# Side-chain swaps in a nanobody against a transposase zinc-finger protein

The target is a bacterial protein containing a transposase IS204/IS1001/IS1096/IS1165 zinc-finger domain, and the sequence may cover just one domain. The site is a largely hydrophobic helix near its C-terminus, with the neighbouring loops and strand.

Target: MTNSQEIFSIALGLEEPWQISSVSFDKDKSQLDIHLNFTKGYKFEAEDGNHYTAHDTVERSWQHLNFFQHHCYLHAKVPRVKQSDGKIRTQSVPWARPNSGFTLLFEAFSMLCESRVKILIQ

Starting nanobody: EVQLVESGGGLVQAGESLRLSCAASGSNISIRIAGWYRQPPGKQREGVAAILPRGLALYAESVKGRFAISKANAKNTVYLQMNSLRPEDTAVYYCKVLTPDGSYWGQGTQVTVSS

Predicted starting complex, target first:
């Protein structure tokens, strides 16, 4: 049944090529895991301006905002594309910065939380 | 490298308004999240407002309904409209932006609200 997938897709603002493939709750870990994938054959815009289908994928995970008492994580097979220079590069996802382990929404809420502001490098 | 320049601070009376600006410049600037923090005298720095790429805005409870964060994507500029100012809003206000490469802080602008 797709009711939970629809609700989470709307809440995350997902658009093509991204959709939810599964949602699971682990009561023992107090954990909610949301798995995302992309439409097969989608052509991603690379940094060279050209569009490529995925060469392969790499698994990435991001911490999202808690859902009640559950820690929430997003997981996706992130496409890598082989560009005209022969190099294979990981594509960005719309919900997170390239090098972050947290979603944009998590980071925005953290900016309003006192505990994270004090200890940045300077 | 991203440089942030804040402006618009000053001394005002309670009940008045100020608009802070934070202009981002440099190479490869792409603001993903932007926000404002403030540090009241003798207190820890606290988050005030944040704005996400699609324009969703989040606010600290103490300023909700009085402050409005916005951005002008074409100018790489983030604004904080501060209405109905109170003496407890007195603080140094800092802009912070998150880019794909990391995070950057402004140098701060003083806002002083007299009673």
């Amino acid at each position: 049944m797709t009711n939970s997938q629809e609700i989470f897709s709307i809440a995350l603002g997902l658009e093509e090529p991204w959709q939810i493939s599964s949602v699971s709750f682990d009561k023992d870990k107090s954990q909610l895991d949301i798995h995302l994938n992309f439409t097969k054959g989608y052509k991603f815009e690379a940094e060279d301006g050209n569009h490529y289908t995925a060469h392969d994928t790499v698994e990435r995970s991001w911490q999202h905002l808690n859902f009640f008492q559950h820690h929430c994580y997003l997981h996706a097979k992130v496409p890598r594309v082989k560009q005209s220079d022969g190099k294979i590069r990981t594509q960005s996802v719309p919900w997170a910065r390239p090098n972050s382990g947290f979603t944009l929404l998590f980071e925005a809420f953290s900016m309003l939380c006192e505990s994270r502001v004090k200890i940045l490098i300077q | 490298e991203v440089q942030l320049v804040e402006s618009g601070g000053g001394l005002v009376q309670a009940g008045e308004s100020l608009r802070l600006s934070c202009a981002a410049s440099g190479s490869n600037i792409s603001i993903r999240i932007a926000g404002w923090y403030r540090q009241p005298p003798g207190k820890q720095r606290e988050g005030v407002a944040a704005i996400l790429p699609r324009g969703l805005a989040l606010y600290a409870e103490s300023v909700k309904g009085r402050f409005a964060i916005s951005k002008a994507n074409a100018k790489n500029t983030v604004y904080l409209q501060m209405n109905s100012l109170r003496p407890e809003d007195t603080a140094v206000y800092y802009c912070k932006v998150l880019t794909p490469d990391g995070s950057y802080w402004g140098q701060g602008t003083q806002v002083t609200v007299s009673s």

Numbering runs sequentially along each chain, without an antibody scheme. Every structure and outcome here is computed, and nothing has been measured. Each mutant is made from the working design, the best so far, and compared with it.

## 1. Gly35→Thr

From what the model says, Gly35→Thr likely diminishes binding sharply. This CDR1 glycine only grazes the target's Met111, and with threonine no reliable pose emerges. A polar, β-branched side chain may sit badly against that greasy surface.

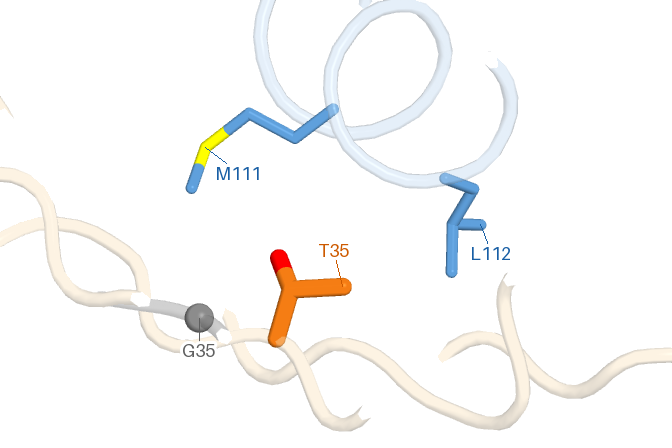
Gly35→Thr near target Met111 and Leu112, with the old residue gray, the new one orange and the target blue. Only one of the repeated predictions is pictured each time, with dashes for its possible hydrogen bonds; some don't hold up in repeat predictions, and the text doesn't count them.

## 2. Leu98→Asp/Thr99→Gln/Gly102→Trp

Computationally, the binder carrying Leu98→Asp/Thr99→Gln/Gly102→Trp binds far less favorably than the working design. In CDR3, Leu98 rests on target Arg97 and Glu107, Thr99's backbone hydrogen-bonds to Arg97, and Gly102 brushes that arginine. The mutant cannot be placed confidently. Aspartate might repel Glu107, though any of the swaps could be responsible.

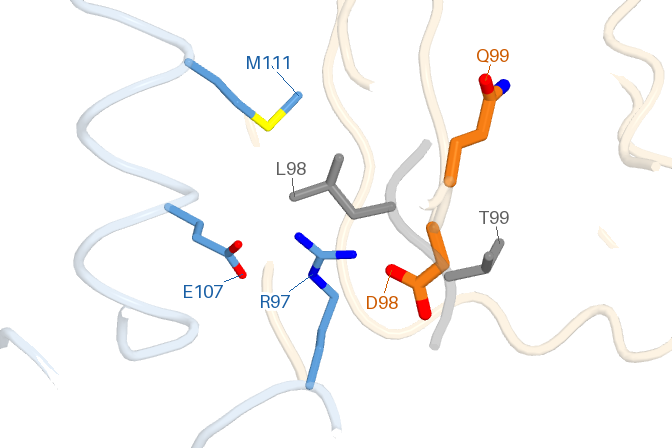
Leu98→Asp and Thr99→Gln overlaid on the earlier pose, by target Arg97, Glu107 and Met111.

## 3. Tyr59→Leu

Computed for Tyr59→Leu: essentially unaltered binding. The CDR2 tyrosine hardly reaches target Leu112. With leucine the pose shifts, and binder residues 59 and 57 pair backbone to backbone with target Leu120 and Gln122. The new contacts bring no net gain, so Tyr59 stays.

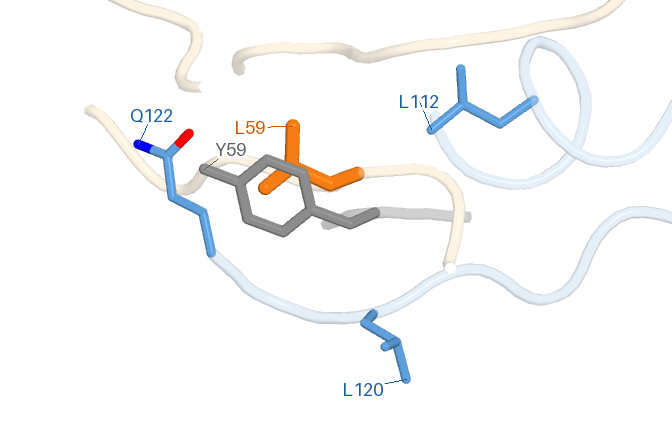
Tyr59→Leu with target Leu112, Leu120 and Gln122.

## 4. Pro100→Ala

Pro100→Ala in the binder: likely a better binder than the working design. Alanine keeps proline's contact with target Pro98, and the backbone of binder Gly102 gains a hydrogen bond to target Arg97. Removing the ring may let CDR3 settle more comfortably. Ala100 is carried forward.

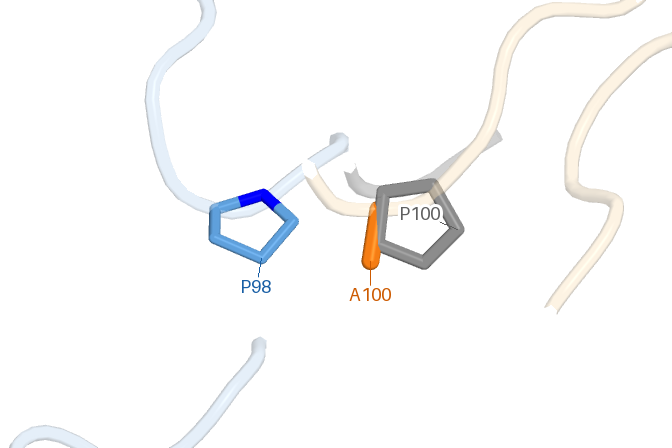
Pro100→Ala beside target Pro98.

## 5. Gly35→Tyr

Against the target, the Gly35→Tyr variant is predicted to perform far worse than the working design. Glycine's faint contact with target Met111 gives way to an uncertain pose. Threonine and tyrosine both bring a hydroxyl, which may be costly to bury here, although shape could matter too.

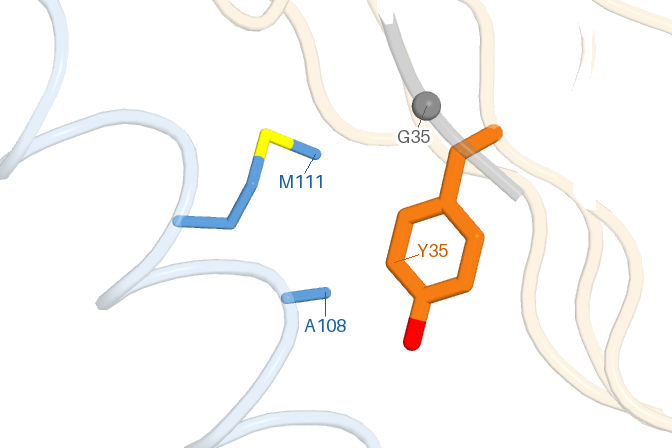
Gly35→Tyr near target Ala108 and Met111.

## 6. Arg32→Phe/Gly35→Leu/Tyr59→Leu

From what the model says, Arg32→Phe/Gly35→Leu/Tyr59→Leu likely enhances binding. In CDR1, Arg32 lies against the target's like-charged Arg97, whereas phenylalanine also covers Pro98 and Leu104. Leu35 reaches target Met111 and Leu112, plausibly filling space that glycine leaves empty. Leu59 again pairs with target Leu120, and binder Gly47 gains a backbone hydrogen bond to target Ser115.

Leu59 alone was neutral earlier, which hints at the CDR1 swaps, but neither is isolated. All three enter the working design.

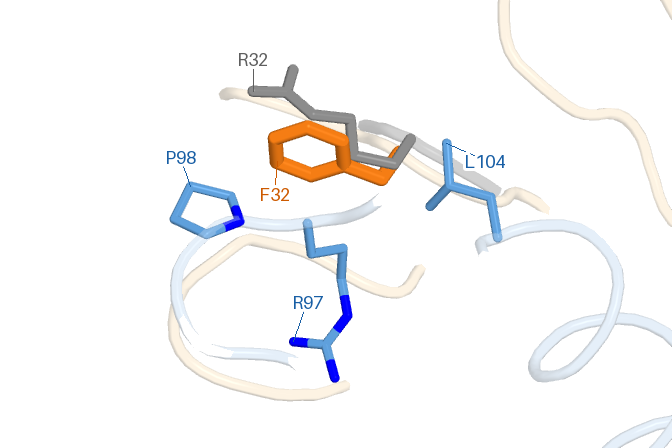
Arg32→Phe against target Arg97, Pro98 and Leu104.

## 7. Ala57→Ile

Computationally, the binder carrying Ala57→Ile compares favorably with the working design. Both CDR2 residues pair with target Gln122 through the backbone and lie against it. Binder Leu52 regains contact with target Ala108, while framework Lys64 and Ile69 lose hydrogen bonds to the target's tail. Isoleucine favors extended backbones and may steady the pairing. It is kept.

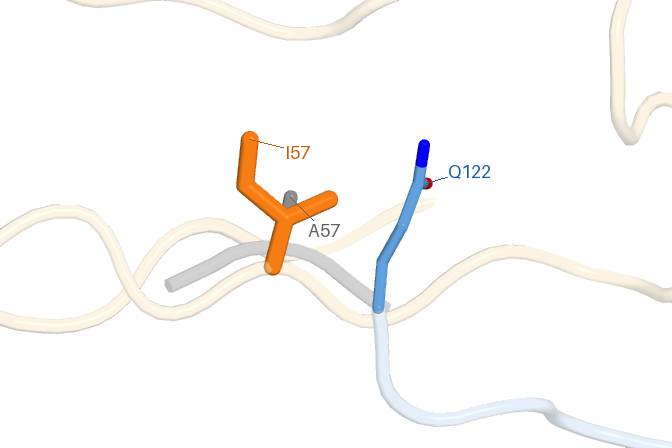
Ala57→Ile beside target Gln122.

## 8. Leu58→Phe/Lys96→Gly/Leu98→Phe

Computed for Leu58→Phe/Lys96→Gly/Leu98→Phe: much weaker binding. CDR2's Leu58 nestles among target Leu105, Ala108, Phe109, Leu112, Ile119 and Ile121. In CDR3, Lys96 skims target Met111, and Leu98 lies across Arg97, Glu107 and Met111. No dependable pose remains. The rings may crowd both patches, but the effects cannot be separated.

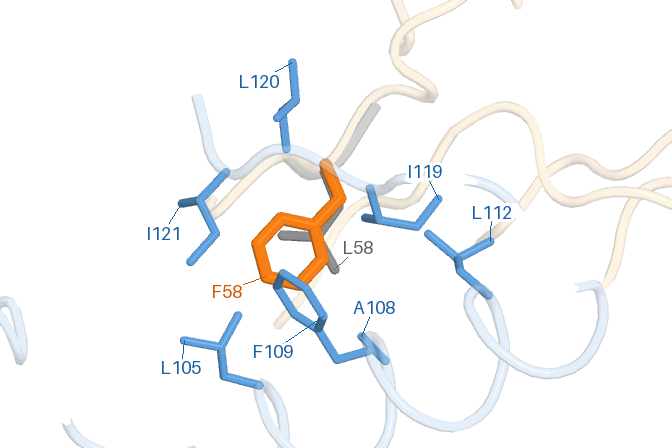
Leu58→Phe overlaid on the earlier pose, among target residues including Leu105, Phe109, Leu112 and Ile119.

## 9. Phe32→Tyr/Leu52→Trp/Arg54→Trp

Phe32→Tyr/Leu52→Trp/Arg54→Trp in the binder: likely a much poorer binder. Tyr32 keeps phenylalanine's partners. In CDR2, Trp52 retains leucine's contacts with target Leu104, Leu105 and Ala108, adding Phe109 and a hydrogen bond to Leu104's backbone. Trp54 trades arginine's hydrogen bond to target Gly13 for contact with Leu104 and Leu105.

The pose shifts, and binder Ile33 leaves target Glu107 and Met111. The extra bulk may make local contacts at the expense of overall fit.

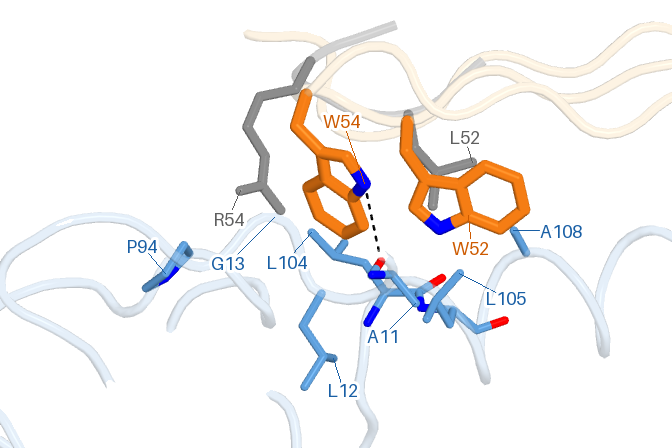
Leu52→Trp and Arg54→Trp near target Gly13, Leu104, Leu105 and Ala108.

## 10. Leu35→Phe

Against the target, the Leu35→Phe variant is expected to perform on par with the working design. The ring adds target Ala108 to Met111 and Leu112, but binder Ile33 loses Glu107 and Met111, perhaps cancelling the gain. An aromatic fits here, which points toward tyrosine's hydroxyl as the earlier problem, albeit in a different background. Leu35 stays.

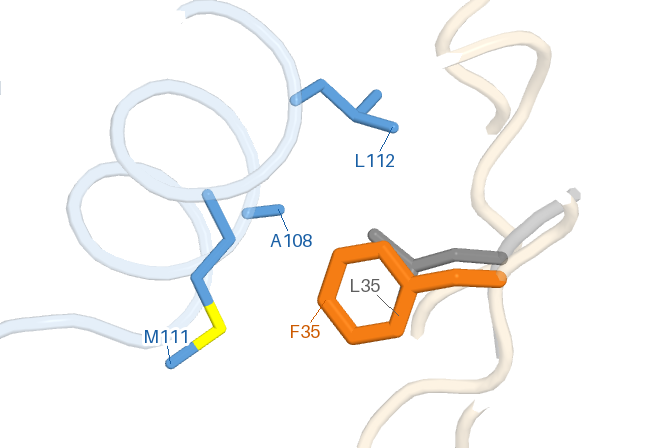
Leu35→Phe against target Ala108, Met111 and Leu112.

## 11. Thr99→Ser

From what the model says, Thr99→Ser likely diminishes binding greatly. The backbone hydrogen bond to target Arg97 survives, yet binder Phe32 loses its hold on target Arg97, Pro98 and Leu104. Threonine's methyl may help brace CDR3 and neighbouring CDR1, making its role indirect.

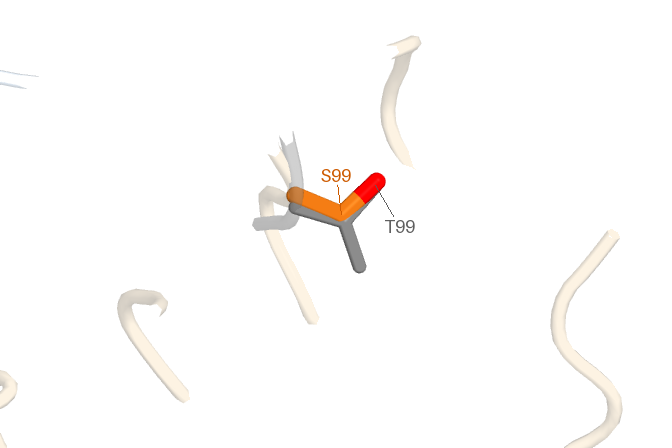
Thr99→Ser, with no target residue close enough to draw.

## 12. Ala50→Tyr/Leu52→Trp/Leu58→Phe

Computationally, the binder carrying Ala50→Tyr/Leu52→Trp/Leu58→Phe binds far less favorably. Ala50 touches target Leu112, Leu52 sits on the helix, and Leu58 fills its hydrophobic pocket. With all three CDR2 residues enlarged, the model finds no convincing placement, probably because this close-fitting face is overfilled.

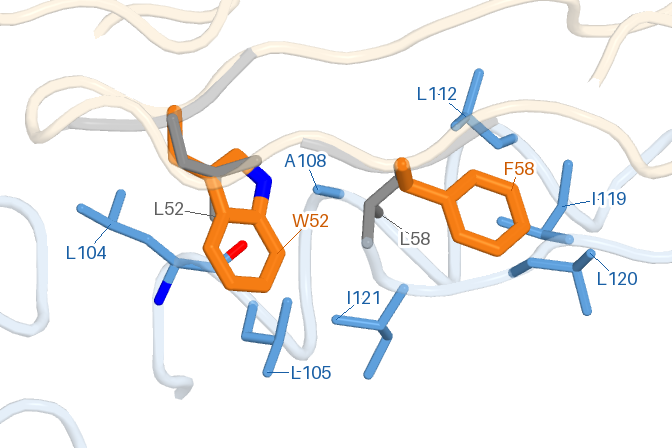
Leu52→Trp and Leu58→Phe overlaid on the earlier pose, near target Leu104, Leu105, Ala108 and Leu112.

## 13. Pro53→Thr

Computed for Pro53→Thr: about the same binding. Proline leans on target Leu104, which threonine scarcely reaches. Meanwhile binder Arg54 picks up target Pro94, and binder Leu56 picks up Ile121. This CDR2 turn seems able to compensate, and Pro53 stays.

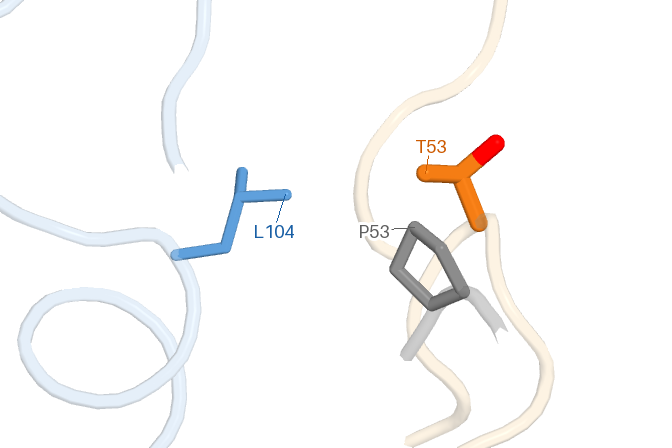
Pro53→Thr beside target Leu104.

## 14. Ile33→Leu/Leu59→Trp/Leu98→His

Ile33→Leu/Leu59→Trp/Leu98→His in the binder: likely a far poorer binder. CDR1's Ile33 spans target Leu104, Glu107, Ala108 and Met111, while leucine keeps only Glu107 and Ala108. Trp59 preserves the backbone pairing but loses contact with target Gln122. His98 hydrogen-bonds to target Arg97 and Glu107, where leucine simply packs. Those bonds apparently cannot make up for the lost packing.

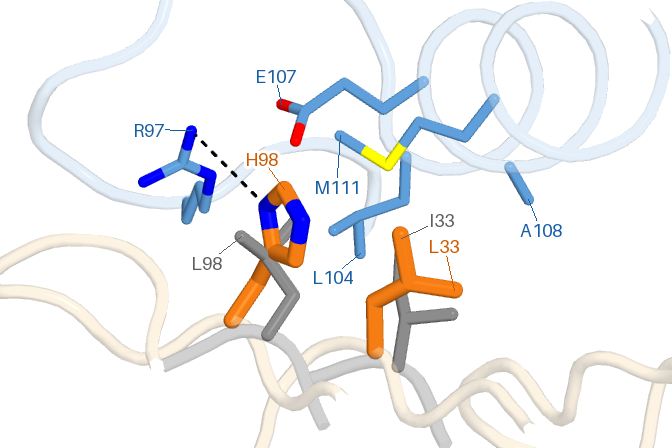
Ile33→Leu and Leu98→His near target Arg97, Leu104, Glu107 and Met111.

## 15. Ile33→Trp/Leu98→Phe/Thr99→Leu

Against the target, the Ile33→Trp/Leu98→Phe/Thr99→Leu variant is predicted to perform far worse. Trp33 keeps isoleucine's partners, but Phe98 holds only target Met111, losing Arg97 and Glu107. Leu99 forfeits the backbone bond to Arg97 and makes no lasting contact. CDR3's release of that arginine is a plausible cause, though no single swap can be blamed.

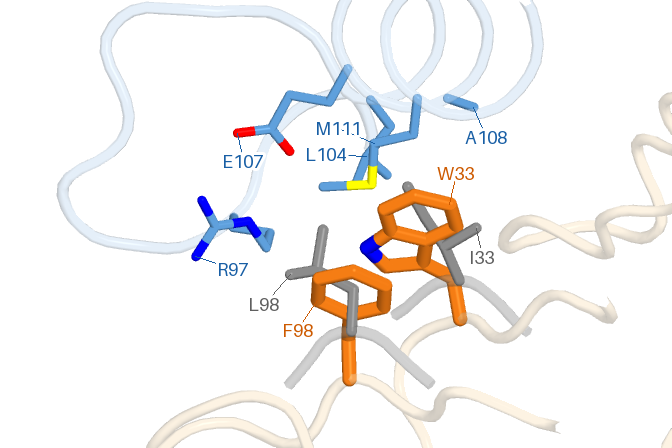
Ile33→Trp and Leu98→Phe near target Arg97, Leu104, Glu107 and Met111.

## 16. Leu58→Met

From what the model says, Leu58→Met likely diminishes binding. Methionine touches the same pocket residues as leucine, so the contacts do not explain the drop. Its flexible, unbranched chain may fit less snugly.

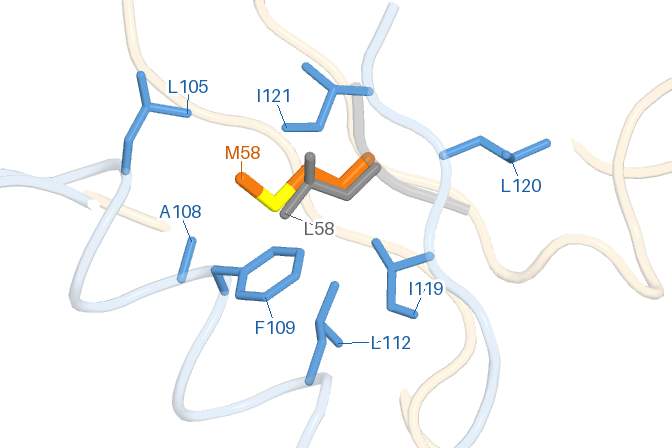
Leu58→Met among target residues including Leu105, Phe109, Leu112 and Ile121.

## 17. Ile33→Leu/Ile57→Ala/Leu59→Tyr

Computationally, the binder carrying Ile33→Leu/Ile57→Ala/Leu59→Tyr compares unfavorably with the working design. Leu33 again loses target Leu104 and Met111. Ala57 keeps its backbone bond to target Gln122 but no longer packs against it, while Tyr59 matches leucine's contacts. Thinner packing at 33 and 57 could explain the loss, consistent with isoleucine's earlier advantage at 57.

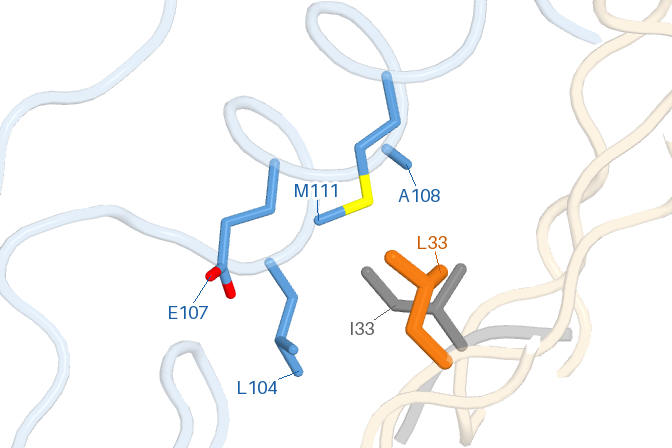
Ile33→Leu by target Leu104, Glu107, Ala108 and Met111.

## 18. Leu58→Phe

Computed for Leu58→Phe: much weaker binding. The ring keeps most of leucine's partners but loses target Ile121. This swap is damaging on its own, so it may account for much of the loss in mutants 8 and 12. Together with the methionine result, it suggests a pocket that selects for shape as well as hydrophobicity.

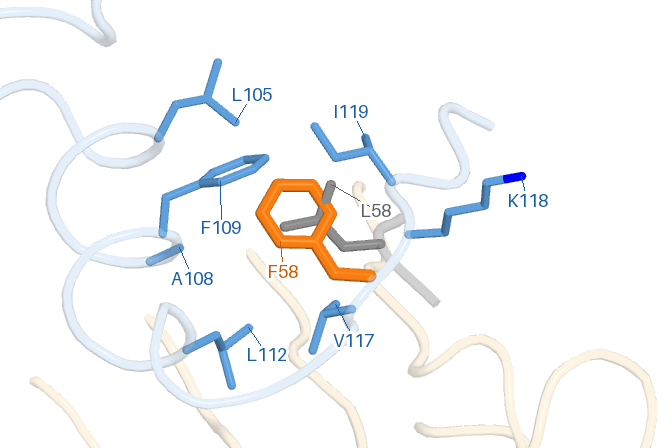
Leu58→Phe among target residues including Leu105, Phe109, Leu112 and Ile119.

## The final design and what the target wants

The best design is mutant 7, carrying Arg32→Phe/Gly35→Leu/Ala57→Ile/Tyr59→Leu/Pro100→Ala. It is predicted to bind far better than the start, with a confidently modelled interface.

Final nanobody: EVQLVESGGGLVQAGESLRLSCAASGSNISIFIALWYRQPPGKQREGVAAILPRGLILLAESVKGRFAISKANAKNTVYLQMNSLRPEDTAVYYCKVLTADGSYWGQGTQVTVSS

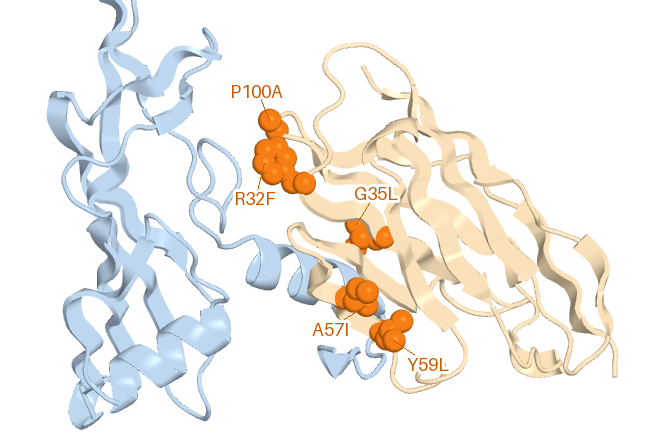
The final complex, with the target pale blue, the binder pale orange and the changed side chains as orange spheres.

The predictions favor closely fitted hydrophobic side chains along the target's helix. Binder Leu58 fills the pocket between helix and strand, while Ile33 and Leu52 cover the surface around target Leu104 and Ala108. Binder position 35 takes leucine or phenylalanine against target Met111 and Leu112.

On one flank, the models pair binder Ile57, Leu59 and Glu61 backbone to backbone with target Gln122, Leu120 and Lys118. On the other, they favor Phe32, Leu98 and Thr99 around target Arg97, with alanine rather than proline at binder position 100. Binder position 53 tolerates threonine.

The predictions argue against threonine or tyrosine at binder position 35, methionine or phenylalanine at 58, serine at 99, and several aromatics crowded into CDR2. Replacing Ile33 or Leu98 also looks risky, though both were changed only alongside other swaps.